Q: The target is a polymerase beta nucleotidyltransferase domain-containing protein from Bacteria candidate phyla.

Its sequence is: MSKADVKKIVKKYAKNLHKSDFPFSAIYLFGSHVTGKARKWSDIDVAVISNKLKGNKEKNILRLWQLRRDIDTRIEPLGFTVREFQNDEDPMVYEIRKTGIRIM

The starting nanobody, numbered sequentially along its chain, is: EVQLVESGGGLVQPGGSLRLSCAASGFYFGYYIMSWVRQAPGKGLEWVATILPKGSDTDYVDSVKGRFTISRDNAKKSLYLQMNSLRAEDTAVYYCAKGESTEKSGPSRGQGTLVTVSS

Modelled complex:
């Protein structure tokens, strides 16, 4: 699966979030599909930046996982608020900001 | 790379208890939903339980509600399944999985740990 194909899948996921009343400020692709280590069945690691996660964060994280089901079950979403994603002391945030590709 | 190593399985009589453990590495464990799934002999994978990242919310397949408890220790990067009141139908290989479903193929789960419930 090419990087272009993965980006297309992530864009479909973003459209589904919007359609499902899950607003977001940004969506990043990161992990093996960005670093070139992806295998045929590698996960599609996605970071969703959304202030909807300020309220009931764990319920909204589950919602992100539910909304991938009709798009591609390889999508593995993480969720961050805008403020959380600005915190470079978080090693996951640092990695995504440094190596990730902004899709939306 | 993601690695998940299950342990704690064994042979137990009906009504007995076991505690399964899963050691995780290669990803930021505390950010992810984690699940237990199982595969009985000759059957497909069945979802058993899911726990959200901070451990406050859990969900279970109906057949194990009240008997099994999923838990996690994010500092130790570990996932657990306490299994009480075990029944013959609980016999399966148990796998821990990153995420909420059984759709994963490939190495995102470990070798599993066998639980045999037999009188």

A: Every structure and outcome here is computed rather than measured, with each effect drawn from a comparison of predicted interfaces.

Q: Does Leu52Tyr improve the binder's affinity? Leu52 is in CDR2, and its contacts are unknown because the starting design has no reliable pose.

A: No, predicted affinity drops, and the starting design remains the parent. The variant cannot be placed reliably either, so no contacts explain the loss.

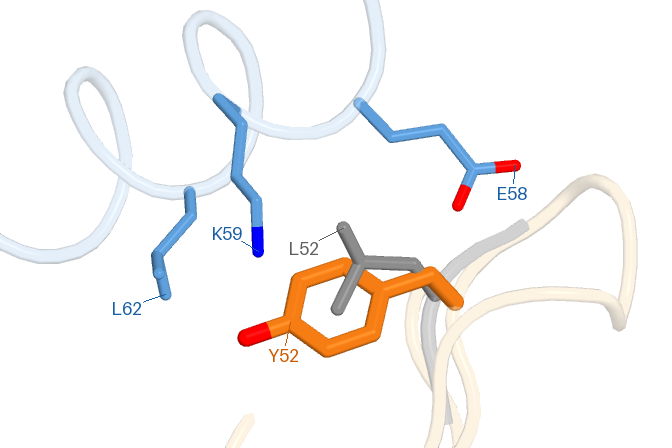
Leu52Tyr is shown with the old side chain in gray, the new one in orange, and target Glu58, Lys59 and Leu62 in blue. Here and below, any dashes link polar atoms that lie close in one sampled model; the text follows the consensus of the predictions, so the two can differ.

Q: Tell me plainly whether Ile33Phe, at a CDR1 position whose contacts are also unknown, helps or harms binding.

A: Neither, really, in the prediction. The pose stays uncertain with the aromatic ring, and the replacement is not kept.

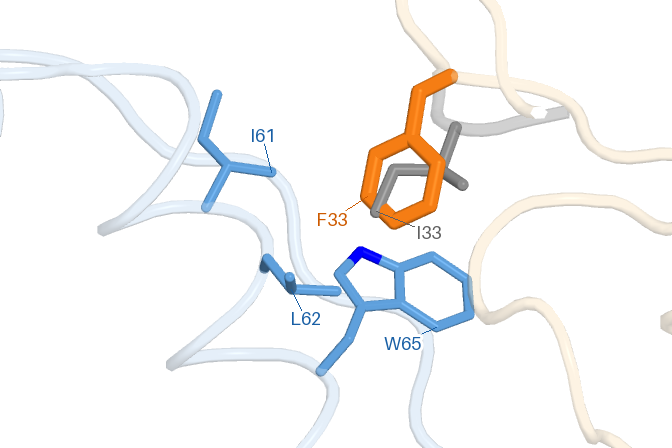
Ile33Phe is shown with target Ile61, Leu62 and Trp65.

Q: Is Ile33Pro, at that same position, expected to enhance or reduce affinity?

A: It is expected to enhance it, and this design becomes the parent. The binder now takes a definite pose, with Pro33 against Ile61 and Trp65 on a target helix. Proline may hold CDR1 in a suitable shape while offering a compact nonpolar surface.

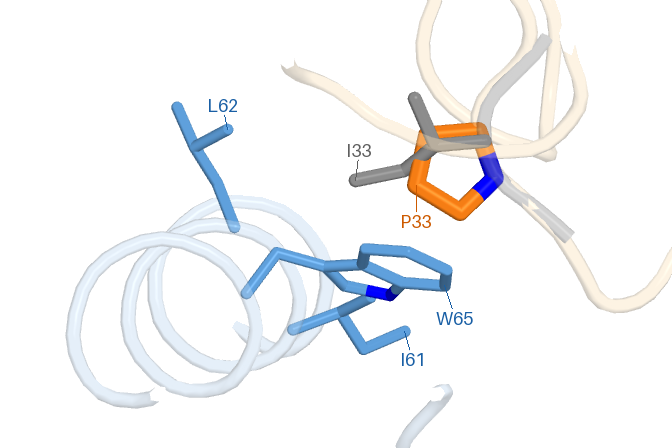
Ile33Pro is shown with target Ile61, Leu62 and Trp65.

Q: Does Tyr32Leu+Lys54His+Gly106Pro improve complementarity? Tyr32 in CDR1 rests on target Trp65 and Leu78. Lys54 in CDR2 touches target Glu58 and makes a backbone hydrogen bond to it, while Gly106 in CDR3 has no lasting contact.

A: No, modelled binding worsens and the pose becomes uncertain, so the parent stays. Losing the aromatic ring beside the target's tryptophan is a plausible cause, but the replacements cannot be judged separately.

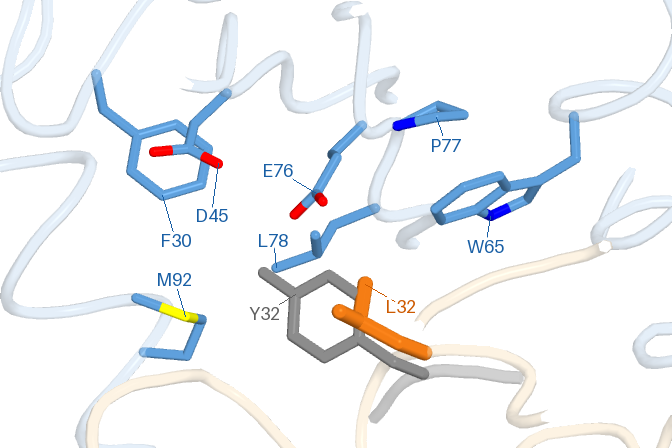
Tyr32Leu is shown with target residues including Trp65, Glu76 and Leu78.

Q: What would you expect from Ser56Lys, at a CDR2 residue with no regular partner on the target?

A: Expect roughly unchanged binding, and the same parent. The lysine finds no partner either, which probably explains why its charge adds little.

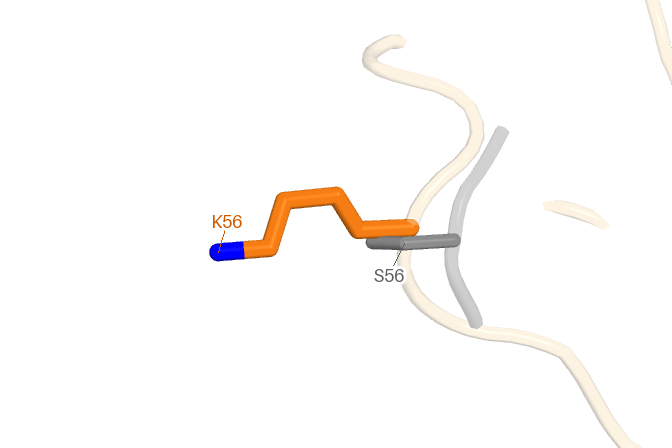
Ser56Lys is shown with no target residue near enough to draw.

Q: Does Tyr31Asn+Gly99Arg+Ser108Asp improve affinity? Tyr31 in CDR1 lies against target Phe80, Asp90 and Met92 and hydrogen-bonds to that aspartate. In CDR3, Gly99 grazes target Trp65, and Ser108 grazes target Asp43 and Glu76.

A: No, predicted affinity drops sharply, no dependable pose remains, and the design is set aside. Any of the three could contribute: asparagine gives up aromatic packing, arginine adds bulk, and aspartate brings negative charge toward two target acids.

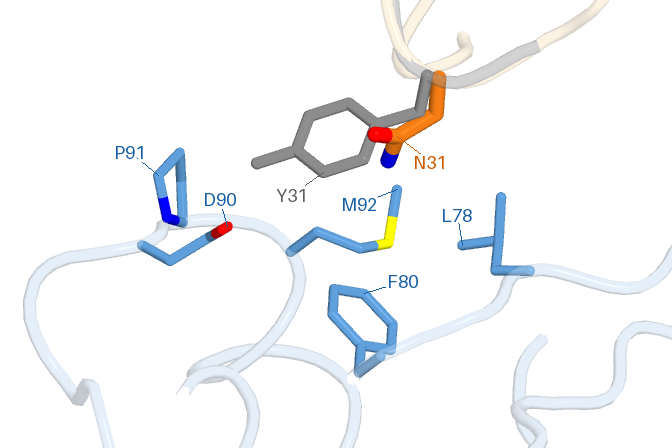
Tyr31Asn, laid onto the parent's pose, is shown with target residues including Phe80, Asp90 and Met92.

Q: Glu103 in CDR3 makes no consistent contact with the target. Does Glu103Gln help or harm?

A: Neither, as modelled, so the parent stands. Glutamine also stays clear of the target, suggesting that this charge matters little.

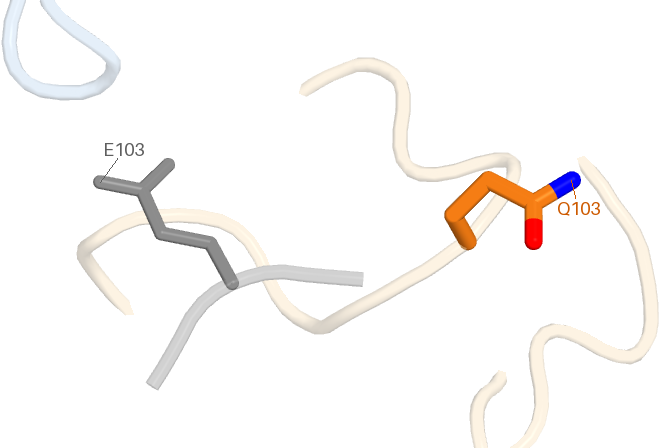
Glu103Gln is shown with the parent laid onto the new pose and no target residue close enough to draw.

Q: Is Tyr32Leu+Pro53Tyr+Gly106Tyr expected to enhance or reduce affinity? Tyr32 contacts target Trp65 and Leu78, Pro53 in CDR2 brushes target Glu58 and Ile61, and Gly106 has no stable partner.

A: It is expected to reduce it, and is not kept. The binder's placement becomes unclear. Both designs containing Tyr32Leu fare worse, which hints that the tyrosine matters, though neither isolates it.

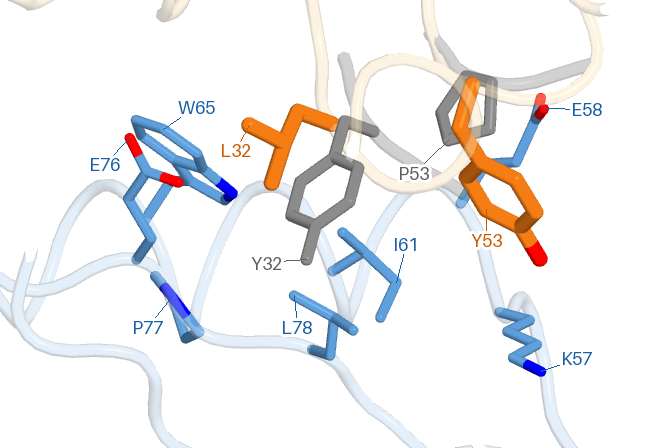
Tyr32Leu and Pro53Tyr are shown with target residues including Glu58, Ile61, Trp65 and Leu78.

Q: Does Lys54Ser improve the fit where the lysine meets target Glu58 through packing and a backbone hydrogen bond?

A: No, predicted binding is about the same, and the parent keeps its lysine. Serine preserves the backbone bond and trades the packing for another hydrogen bond to Glu58. The backbone may matter more here than the side chain.

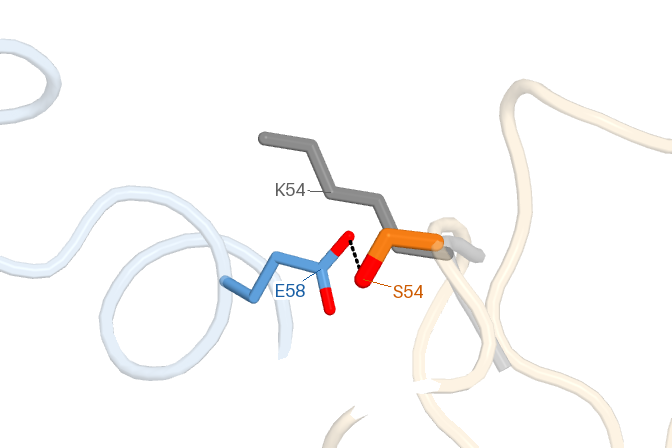
Lys54Ser is shown with target Glu58.

Q: What would you expect from Pro33Leu+Glu103Asp+Ser105Ala? Pro33 sits against target Ile61 and Trp65, while the two CDR3 residues lack lasting contacts.

A: Expect weaker binding, likely, so the parent stays. Leu33 touches Trp65 but not Ile61, and binder Glu100 loses its contact with target Leu62. Asp103 gains a salt bridge to target Arg68, while Ala105 remains unengaged. Losing the proline may outweigh the new bridge, although that effect is not isolated.

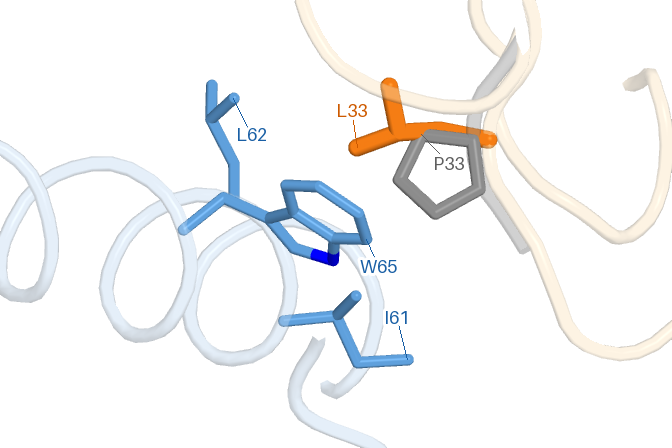
Pro33Leu is shown with target Ile61, Leu62 and Trp65.

Q: Lys98 in CDR3 lies against target Glu76 and forms a salt bridge with it. Does Lys98Leu improve affinity?

A: No, computed affinity falls, and lysine is retained. Leucine contacts target Trp65 and Glu76, and binder Ser108 gains a hydrogen bond to that glutamate. These apparently fail to make up for the lost charge pair.

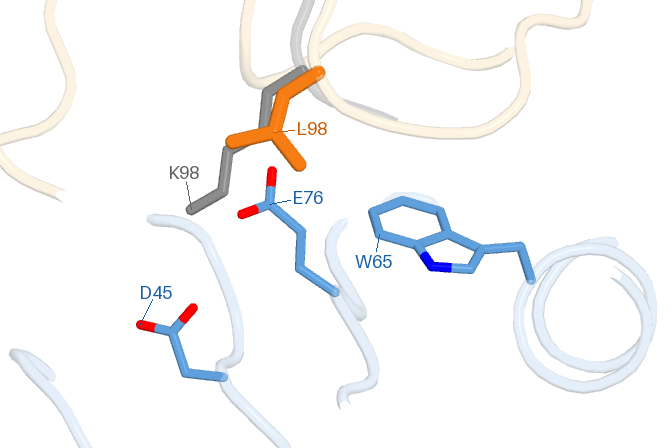
Lys98Leu is shown with target Asp45, Trp65 and Glu76.

Q: Tell me whether Gly99Met helps or harms, given that the glycine only skims target Trp65.

A: It harms predicted binding and is dropped. Methionine packs against target Leu62 and Trp65, and binder Tyr28 gains a hydrogen bond to target Glu95. However, binder Glu100 loses its packing with Leu62 and Trp65 and its salt bridge to target Arg69. The new side chain seems to displace a more useful neighbour.

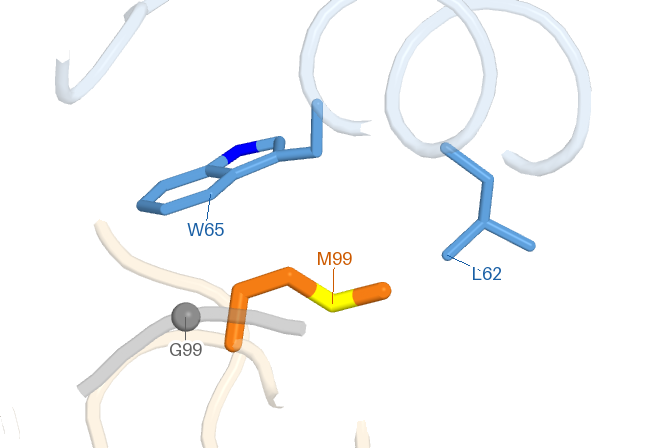
Gly99Met is shown with target Leu62 and Trp65.

Q: Should Tyr28Met+Tyr31Trp+Pro53Ala enhance or reduce affinity? Tyr28 in CDR1 rests on target Pro91 and Met92. Tyr31 contacts target Phe80 and Met92 and hydrogen-bonds to Asp90, and Pro53 lightly touches target Glu58 and Ile61.

A: It is expected to reduce affinity greatly, so the parent is unchanged. No trustworthy pose remains to explain why. Both designs that replace Tyr31 suffer large losses, suggesting that its ring size and hydroxyl suit this patch, but each carries other replacements.

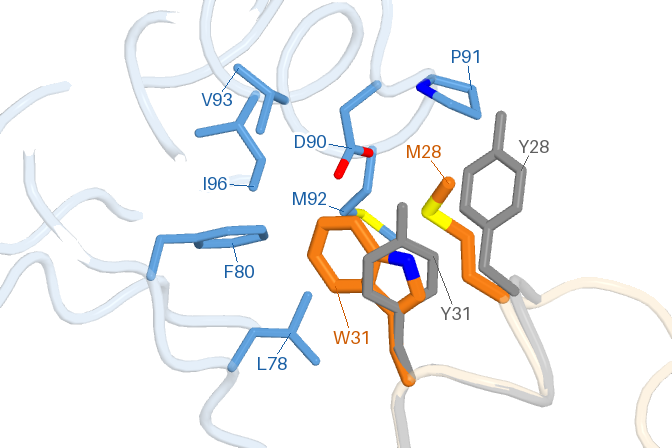
Tyr31Trp and Tyr28Met, laid onto the parent's pose, are shown with target residues including Phe80, Asp90, Pro91 and Met92.

Q: Does Pro53Tyr alone improve complementarity, where the proline just reaches target Glu58 and Ile61?

A: No, modelled binding worsens and the pose is no longer clear, so proline stays. Tyrosine may be too bulky beside the helix, or CDR2 may need proline's rigidity. This replacement could also account for the loss with Tyr32Leu+Pro53Tyr+Gly106Tyr, which weakens the case against Tyr32Leu.

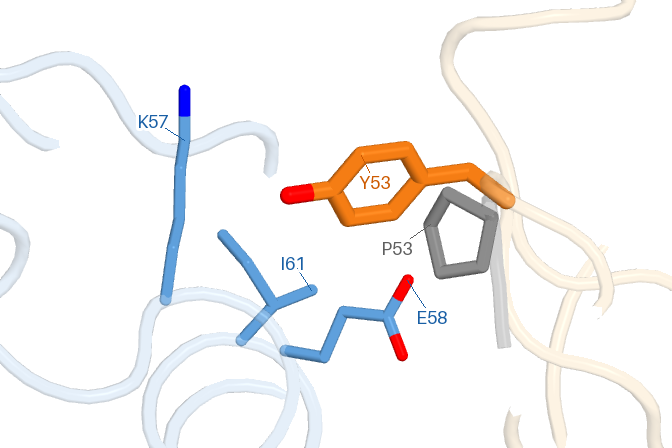
Pro53Tyr is shown with target Lys57, Glu58 and Ile61.

Q: What would you expect from Ser101Asp, at a CDR3 residue with no persistent target contact?

A: Expect about the same binding, so it is not carried forward. Aspartate meets target Arg68 and forms a salt bridge. The cost of drawing both charges away from water may cancel their attraction.

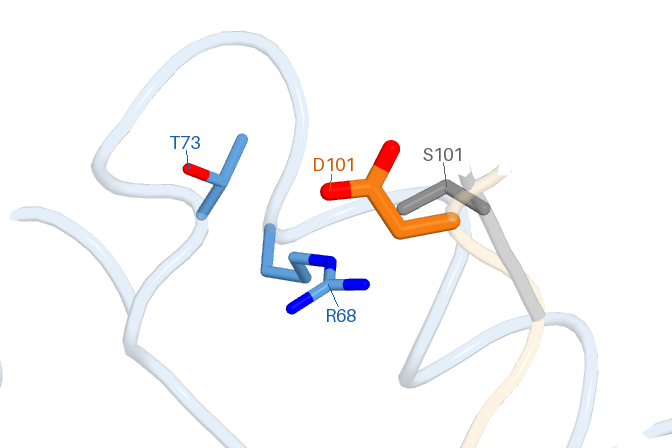
Ser101Asp is shown with target Arg68 and Thr73.

Q: Does Lys54Arg+Asp57Leu+Lys104Asp improve affinity? Lys54 has its packing and backbone bond with target Glu58, Asp57 in CDR2 sits close to that same acid, and Lys104 in CDR3 has no regular contact.

A: Yes, predicted affinity improves greatly, and this design becomes the parent. Leu57 packs against target Glu58 and Leu62 and makes a backbone hydrogen bond to Glu58. Arg54 keeps the lysine's contacts and also touches target Lys57 despite their like charges, while Asp104 has no partner.

Binder Gly55 gains a backbone bond to Glu58 too. Binder Leu52 and Pro53 settle against target Ile61 as Pro33 leaves it, and binder Glu100 leaves target Leu62. Exchanging repulsion between two acids for nonpolar packing probably seats CDR2 better, though Asp57Leu cannot be credited on its own.

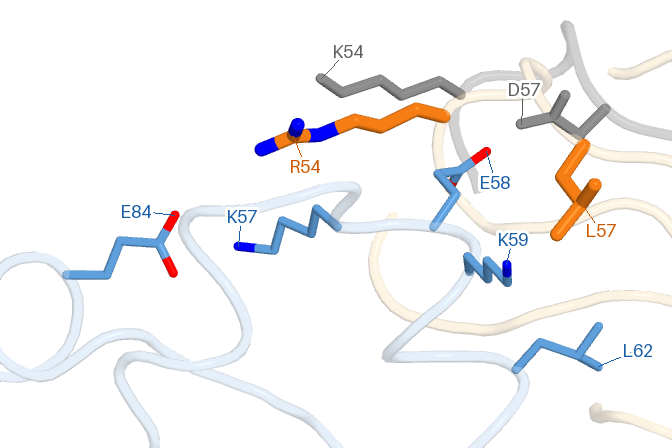
Lys54Arg and Asp57Leu are shown with target residues including Lys57, Glu58 and Leu62.

Q: Pro107 in CDR3 does not consistently reach the target. Does Pro107Ala help or harm?

A: Neither, according to the prediction, and the parent stands. Alanine makes no lasting contact either, so the ring seems dispensable here.

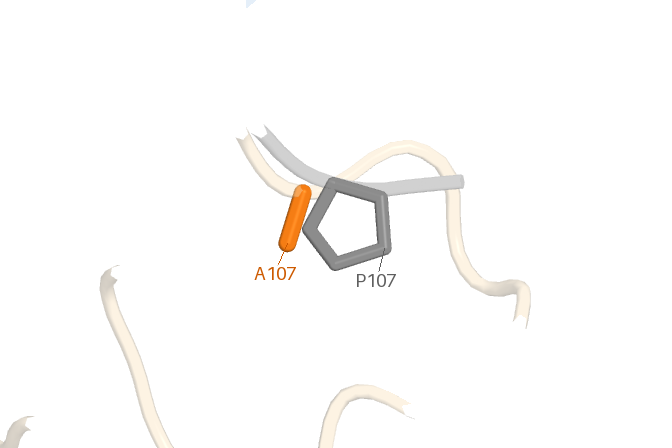
Pro107Ala is shown with no target residue within drawing distance.

Q: Is Leu52Ala expected to enhance or reduce affinity? In this parent, Leu52 lies against target Glu58, Ile61 and Leu62.

A: It is expected to enhance it, and the replacement is kept. Alanine still touches Glu58 and Leu62, and binder Pro33 gains contact with Leu62. Binder Arg54 leaves target Lys57, Leu57 loses its backbone bond to target Glu58, and Glu100 loses a salt bridge to target Arg68. A small side chain may let the loops fit the helix more comfortably. That agrees with the loss from bulky Leu52Tyr, although its parent differs.

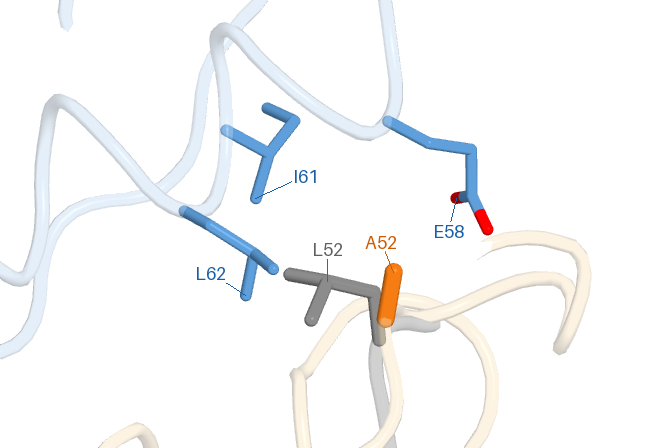
Leu52Ala is shown with target Glu58, Ile61 and Leu62.

Q: Which design is best overall?

A: The one carrying Ile33Pro+Leu52Ala+Lys54Arg+Asp57Leu+Lys104Asp has a confidently modelled interface and is predicted to bind far better than the start.

Its sequence is: EVQLVESGGGLVQPGGSLRLSCAASGFYFGYYPMSWVRQAPGKGLEWVATIAPRGSLTDYVDSVKGRFTISRDNAKKSLYLQMNSLRAEDTAVYYCAKGESTEDSGPSRGQGTLVTVSS

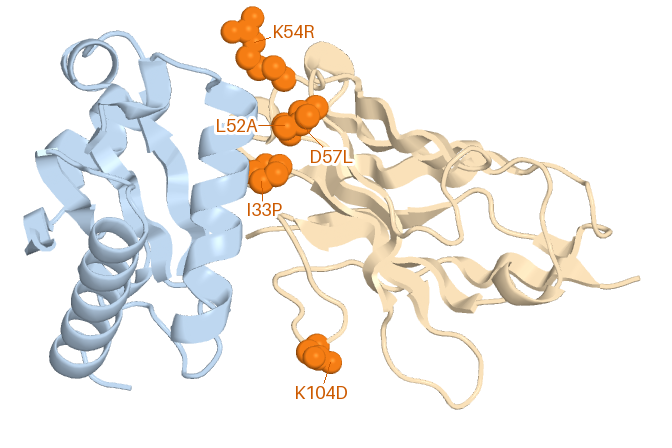
The whole final complex is shown with the target in pale blue, the binder in pale orange, and side chains that differ from the start as orange spheres.

Q: What does this target want from a binder?

A: In CDR1, the predictions favor proline at 33, against target Leu62 and Trp65. They also favor keeping Tyr28 on target Pro91 and Met92, Tyr31 on target Phe80, Asp90 and Met92, and Tyr32 on target Trp65 and Leu78, though that evidence comes from combined replacements.

In CDR2, they favor a small residue at 52 and proline at 53, beside target Ile61. Binder residues 54 to 56 offer backbone hydrogen bonds to target Glu58, and Ser56 adds another hydrogen bond. Position 57 probably suits a nonpolar side chain, with leucine reaching target Glu58, Lys59 and Leu62.

In CDR3, they favor Lys98 paired with target Glu76 and Glu100 paired with target Arg69, which binder Thr102 also touches. Glycine at 99 appears to leave room for that arrangement.

They weigh against bulky side chains at binder positions 52, 53 and 99, removing the positive charge at 98, and probably placing an acid beside target Glu58. Single replacements away from the interface, or an extra salt bridge to target Arg68, bring little predicted gain.